# A nanobody interface with RecX

The target is the regulatory protein RecX from Chthonomonas.

Target sequence: MDEERLKTARAIALRALARSACSQAQIERRLAKHGCPDDIIAQVIEELKARGWLDDARFAQDWVADRADRKRYGRRRLVEELKARGLTQDLLETTLPPLDPEAELQRARAAVARRWPPGSLAHLEGEALLAEKRRCAAFLARRGFDNTIIKKVLEELTSK

Starting nanobody, numbered sequentially along the chain: QVQLQESGGGLVQAGGSLRLTCALSERTSGGYIVGWFRQPPGKEREFVASLLWEPGYSHYTDSVKGRFTISRDNAENTLYLQMNSLKTEDTAVYYCAANTLYGGFTDDEVKYWGQGTQVTVSS

All structures and effects on binding described here come from computational prediction, not laboratory measurement.

## CDR3 and the CDR2 hydrophobic patch

The first mutant is Y102N+G103A. Binder Y102 hydrogen-bonds to the backbone of target G52 and lies against target D55, R58, F59 and D62; neighboring G103 makes little contact. The mutant is predicted to hold RecX about as firmly, so the starting design remains the baseline. Its asparagine meets target L17 and bonds to the C22 and W53 backbones, perhaps compensating for the missing ring.

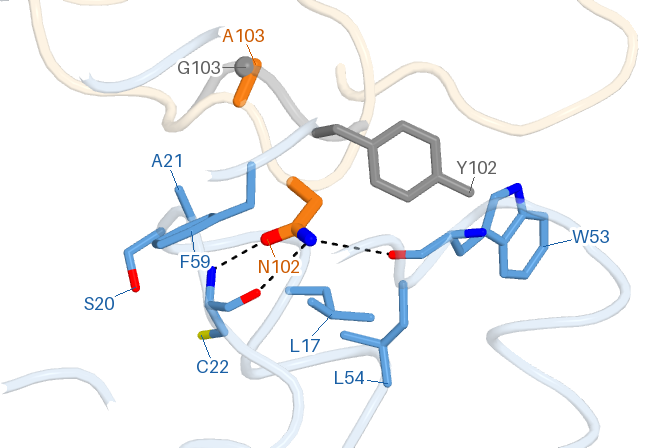
Y102N+G103A near target L17, C22 and W53, with the old binder overlaid on the new pose (old side chains gray, new orange, target blue). These views use one predicted model apiece and draw its polar contacts as dashes; the text counts only contacts that most of the models share.

L52I+P55V changes CDR2 residues resting on target A18 and W53, respectively. The pair favors predicted binding and becomes the baseline. Binder I52 adds target L14, V55 keeps target W53, and binder E54 gains a salt bridge to target R51. The branched side chains may fit this nonpolar patch better, though neither is tested alone.

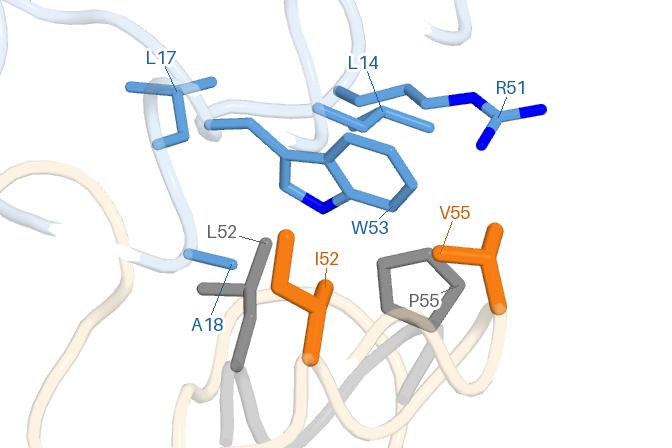
L52I+P55V beside target L14, A18, R51 and W53.

I52L+Y57F+H59N alters the CDR2 residues covering target L14, R15, A18 and R19. With these mutations, expected affinity is lower. Leucine and phenylalanine preserve the packing, but asparagine only grazes target R19, and binder E54 loses its salt bridge. The smaller side chain at 59 may cover the helix less well.

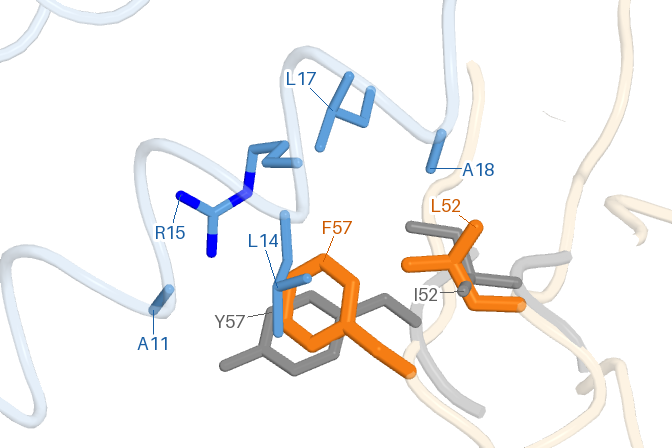
Y57F+I52L beside target A11, L14, R15 and A18.

G31S+Y102P+G104T replaces two lightly contacting glycines and the tyrosine lying against target L54, D55, R58 and F59. The modelled binder holds RecX far less firmly. No reliable pose emerges; proline removes the ring and may distort CDR3, but its share is unknown.

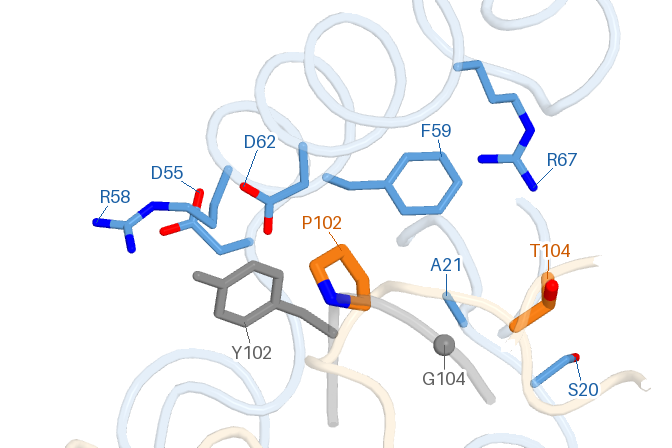
Y102P+G104T near target S20, A21, D55 and R58.

G31N+G104E changes the same glycines, which brush target W53 from CDR1 and target S20 and A21 from CDR3. The combination favors computed binding and is carried forward. Binder E104 hydrogen-bonds to target S20 and pairs with target R85, while binder N31 remains peripheral. The carboxylate is the likelier contributor, although hydrogen bonds also appear elsewhere.

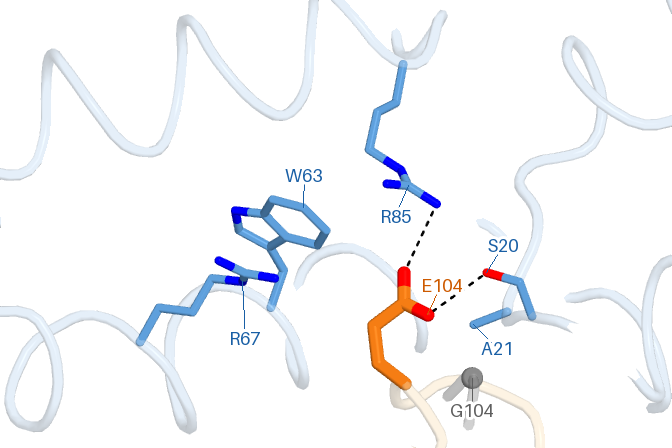
G104E beside target S20, A21 and R85.

## Around target L14 and W53

In V55P+Y57F+E109N, the original CDR2 residues cover target A11, L14, R15 and W53, while binder E109 pairs with target R67 and R70 close to the acidic D66. Predicted affinity is essentially unchanged, and the baseline stays. CDR2 keeps its packing, and binder N109 rests on target D66. Relief of charge repulsion may offset the lost salt bridges.

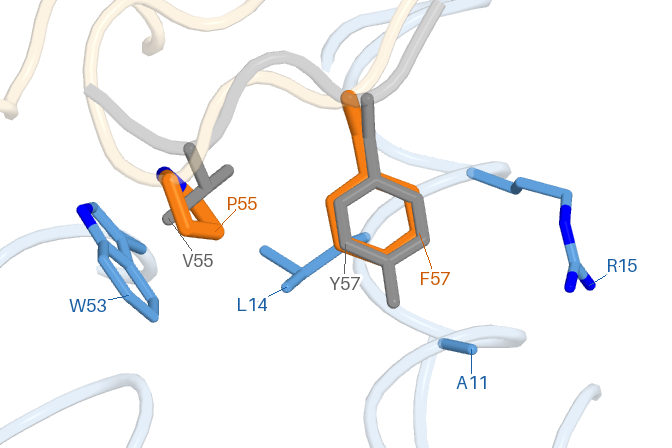
Y57F+V55P beside target A11, L14, R15 and W53.

V55P+Y57F+L101I combines those CDR2 mutations with a change to the leucine touching target W53. This binder is predicted to hold RecX less firmly. Its isoleucine keeps that contact, but F57 loses target R15, and binder E54 loses its hydrogen bond to target W53. These small shifts do not single out a cause.

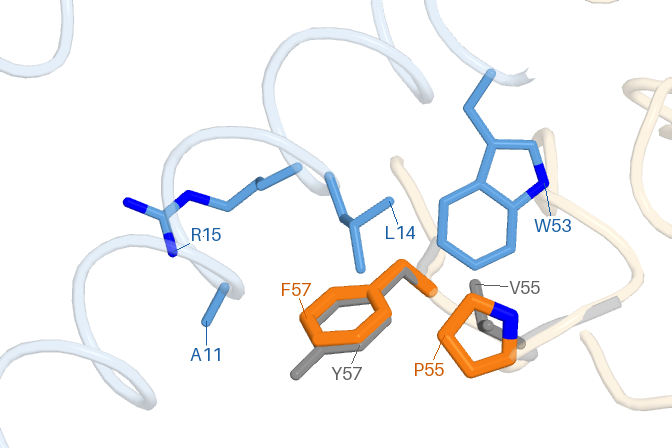
Y57F+V55P with target A11, L14, R15 and W53.

E54R+Y57T replaces the glutamate bonded to target W53 and the ring spanning target A11, L14 and R15. The pair strongly disfavors modelled binding. Without a dependable pose, lost aromatic packing and repulsion from target R51 are only possibilities.

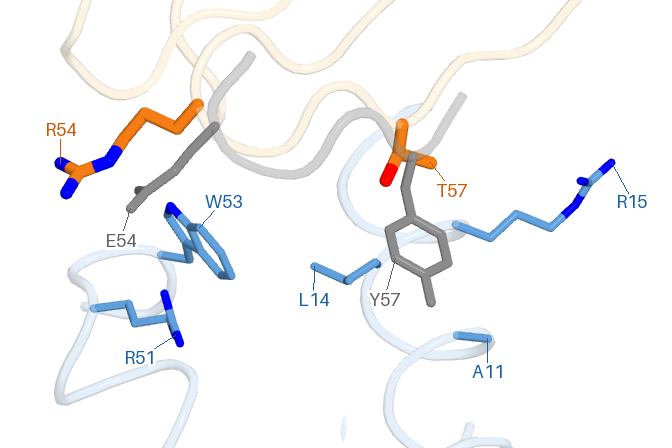
Y57T+E54R near target L14, R15, R51 and W53.

I52T+Y102R removes an isoleucine seated on target L14, L17 and A18, and the tyrosine bonded to target G52. Once both mutations are present, expected affinity is far lower. The binder cannot be placed reliably. Threonine may be too polar for its patch, and arginine may be unwelcome beside target R58.

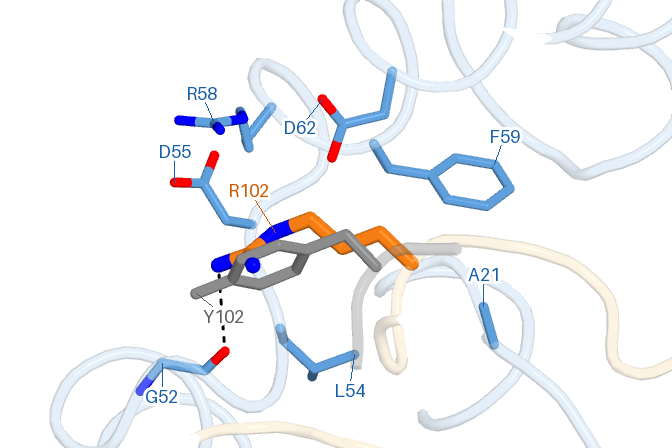
Y102R near target G52, D55, R58 and D62.

I33Y+L101F+D108S changes residues touching target A18, W53 and R70, respectively, the last through a salt bridge. The computed hold on RecX is much weaker. The pose is uncertain, so crowding by the larger rings cannot be distinguished from loss of the charge.

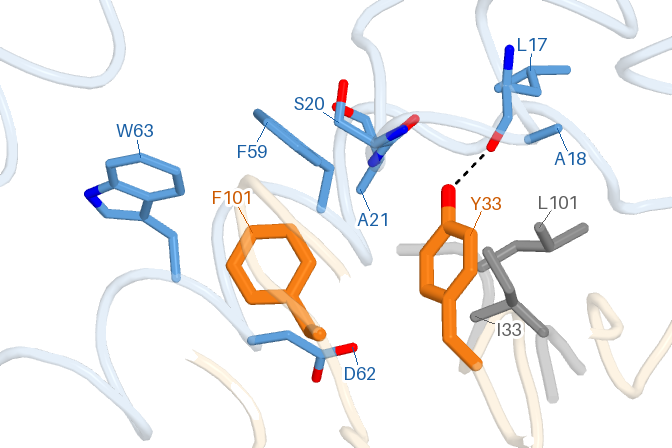
I33Y+L101F near target L17, A18, A21 and F59.

## CDR2 and the target loops at S20 and G52

Y57S+S58G+E104S removes the ring on target A11, L14 and R15, a serine grazing target A18, and the carboxylate linking target S20 and R85. These mutations strongly disfavor predicted binding. Binder positions 57 and 58 make no lasting contact, and S104 only skims the target loop. The replacements are probably too short to reach their partners.

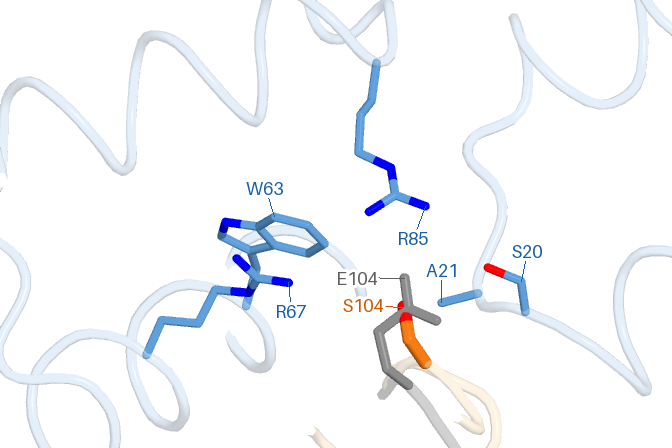
E104S beside target S20, A21 and R85.

E54G+V55P+L101I alters three residues touching target W53, with the valine also on target L14. With all three in place, predicted affinity is higher, giving a new baseline. Binder G54 largely lets go, P55 retains both contacts, and I101 adds target L17; binder E104 also bonds to the backbone of target A21. Since V55P+L101I fares worse alongside Y57F, context matters: glycine may help the loop accommodate proline.

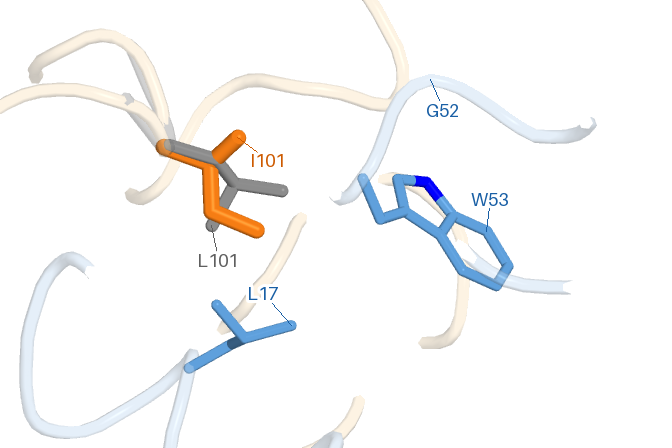
L101I beside target L17, G52 and W53.

Y102F+D108S changes the tyrosine bonded to the target G52 backbone and an aspartate now scarcely touching target R70. The binder is expected to hold RecX far less firmly. No trustworthy pose remains to explain this, though the missing hydroxyl and the missing charge are both candidates.

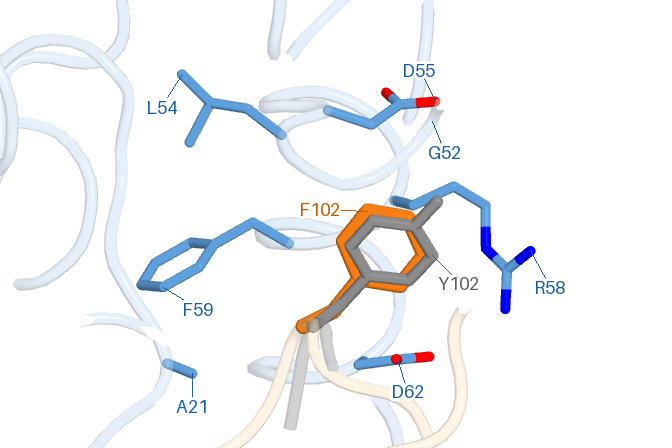
Y102F overlaid on the earlier design's pose, near target G52, D55 and R58.

P55V+I101V+E104G changes two residues flanking target W53 and the glutamate engaging target S20, A21 and R85. The set sharply disfavors computed binding. Both valines still reach target W53, whereas glycine loses the glutamate's polar links. That loss is a plausible cause, although CDR2 packing also thins.

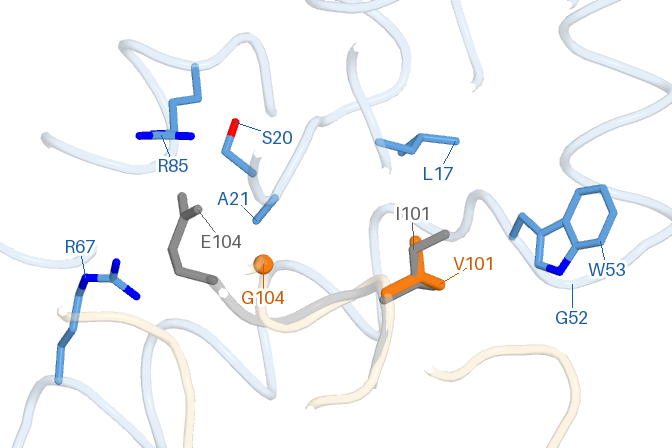
I101V+E104G beside target L17, S20, W53 and R85.

## CDR1, target R19 and the charged patch

In G30Y+N31Y+H59Y, the original glycine's backbone bonds to target W53, the asparagine brushes the same loop, and the histidine covers target A18 and R19. With the tyrosines installed, modelled affinity is lower. All three touch RecX, and binder Y59 gains a hydrogen bond to target R19. The backbone bonds involving binder G30 and target A21 disappear, perhaps outweighing these gains.

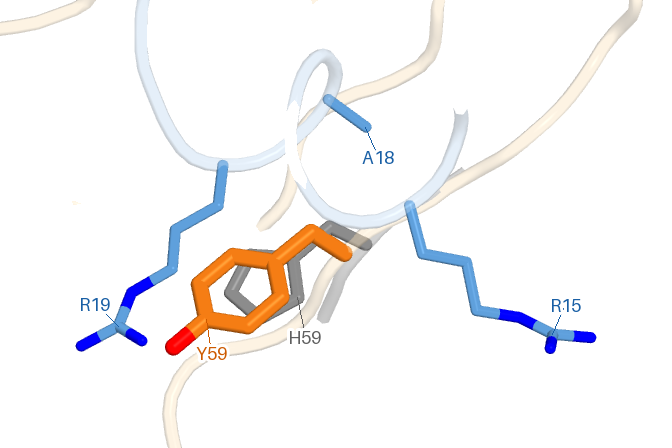
H59Y beside target R15, A18 and R19.

Y57F+T106R+E109N changes the ring on target A11 and L14, a threonine without stable contacts, and the glutamate near target D66, R67 and R70. The mutant is predicted to hold RecX more firmly and becomes the baseline. Its F57 adds target R15, while its R106 forms a salt bridge with target D66, which binder N109 also touches. Replacing repulsion with attraction there may explain the gain, even though the arginine approaches target R70 and binder E104 loses its bonds to target A21 and R85.

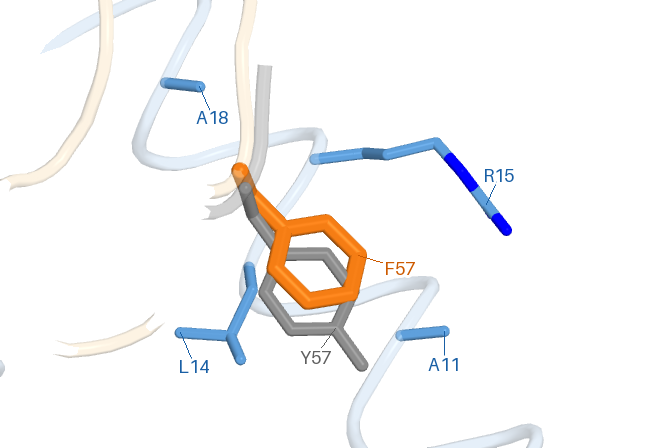
Y57F beside target A11, L14, R15 and A18.

F57Y+Y102F+G103N alters the ring on target A11, L14 and R15, the tyrosine bonded to target G52, and a glycine skimming target A21 and D62. Together they disfavor predicted binding. Binder Y57 keeps its packing and N103 meets target D62. Binder F102 stays against target D55 and R58 but lacks the hydrogen bond, suggesting that the hydroxyl matters here.

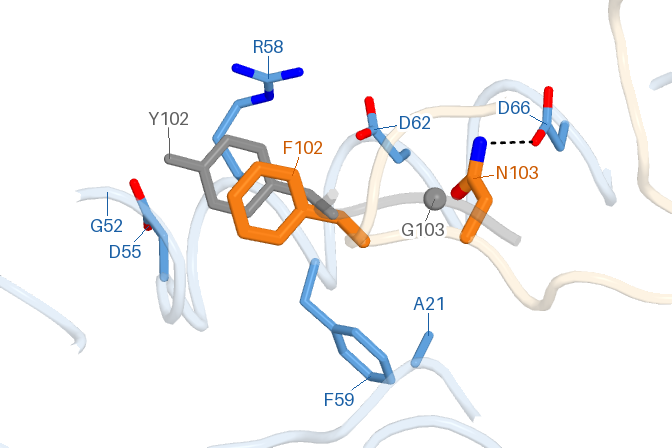
Y102F+G103N beside target G52, D55, R58 and D62.

## The whole interface

The best design, predicted to bind far better than the start, accumulates L52I+P55V, G31N+G104E, E54G+V55P+L101I and Y57F+T106R+E109N, with position 55 returning to proline.

Final sequence: QVQLQESGGGLVQAGGSLRLTCALSERTSGNYIVGWFRQPPGKEREFVASLIWGPGFSHYTDSVKGRFTISRDNAENTLYLQMNSLKTEDTAVYYCAANTIYGEFRDDNVKYWGQGTQVTVSS

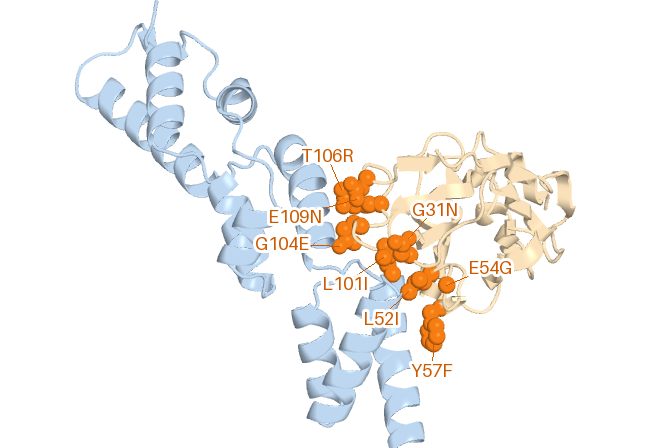
The final complex, with RecX pale blue, the binder pale orange and side chains that differ from the start as orange spheres.

The predictions favor nonpolar coverage of the target helix from A11 to A18, and of target W53. The binder supplies it with isoleucines at 33, 52 and 101, proline or valine at 55, and an aromatic ring at 57, while its H59 covers target R19.

They also favor specific polar partners: the binder G30 backbone for target W53, tyrosine at 102 for the target G52 backbone, and glutamate at 104 for target S20. Near target D66, arginine at 106 with a neutral residue at 109 is preferred.

The predictions disfavor combinations that shorten binder positions 57 or 104, make 52 polar, enlarge 33 and 101, remove the charge at 108, or put proline, arginine or phenylalanine at 102. Because every mutant carries several mutations, each single-position preference remains an inference.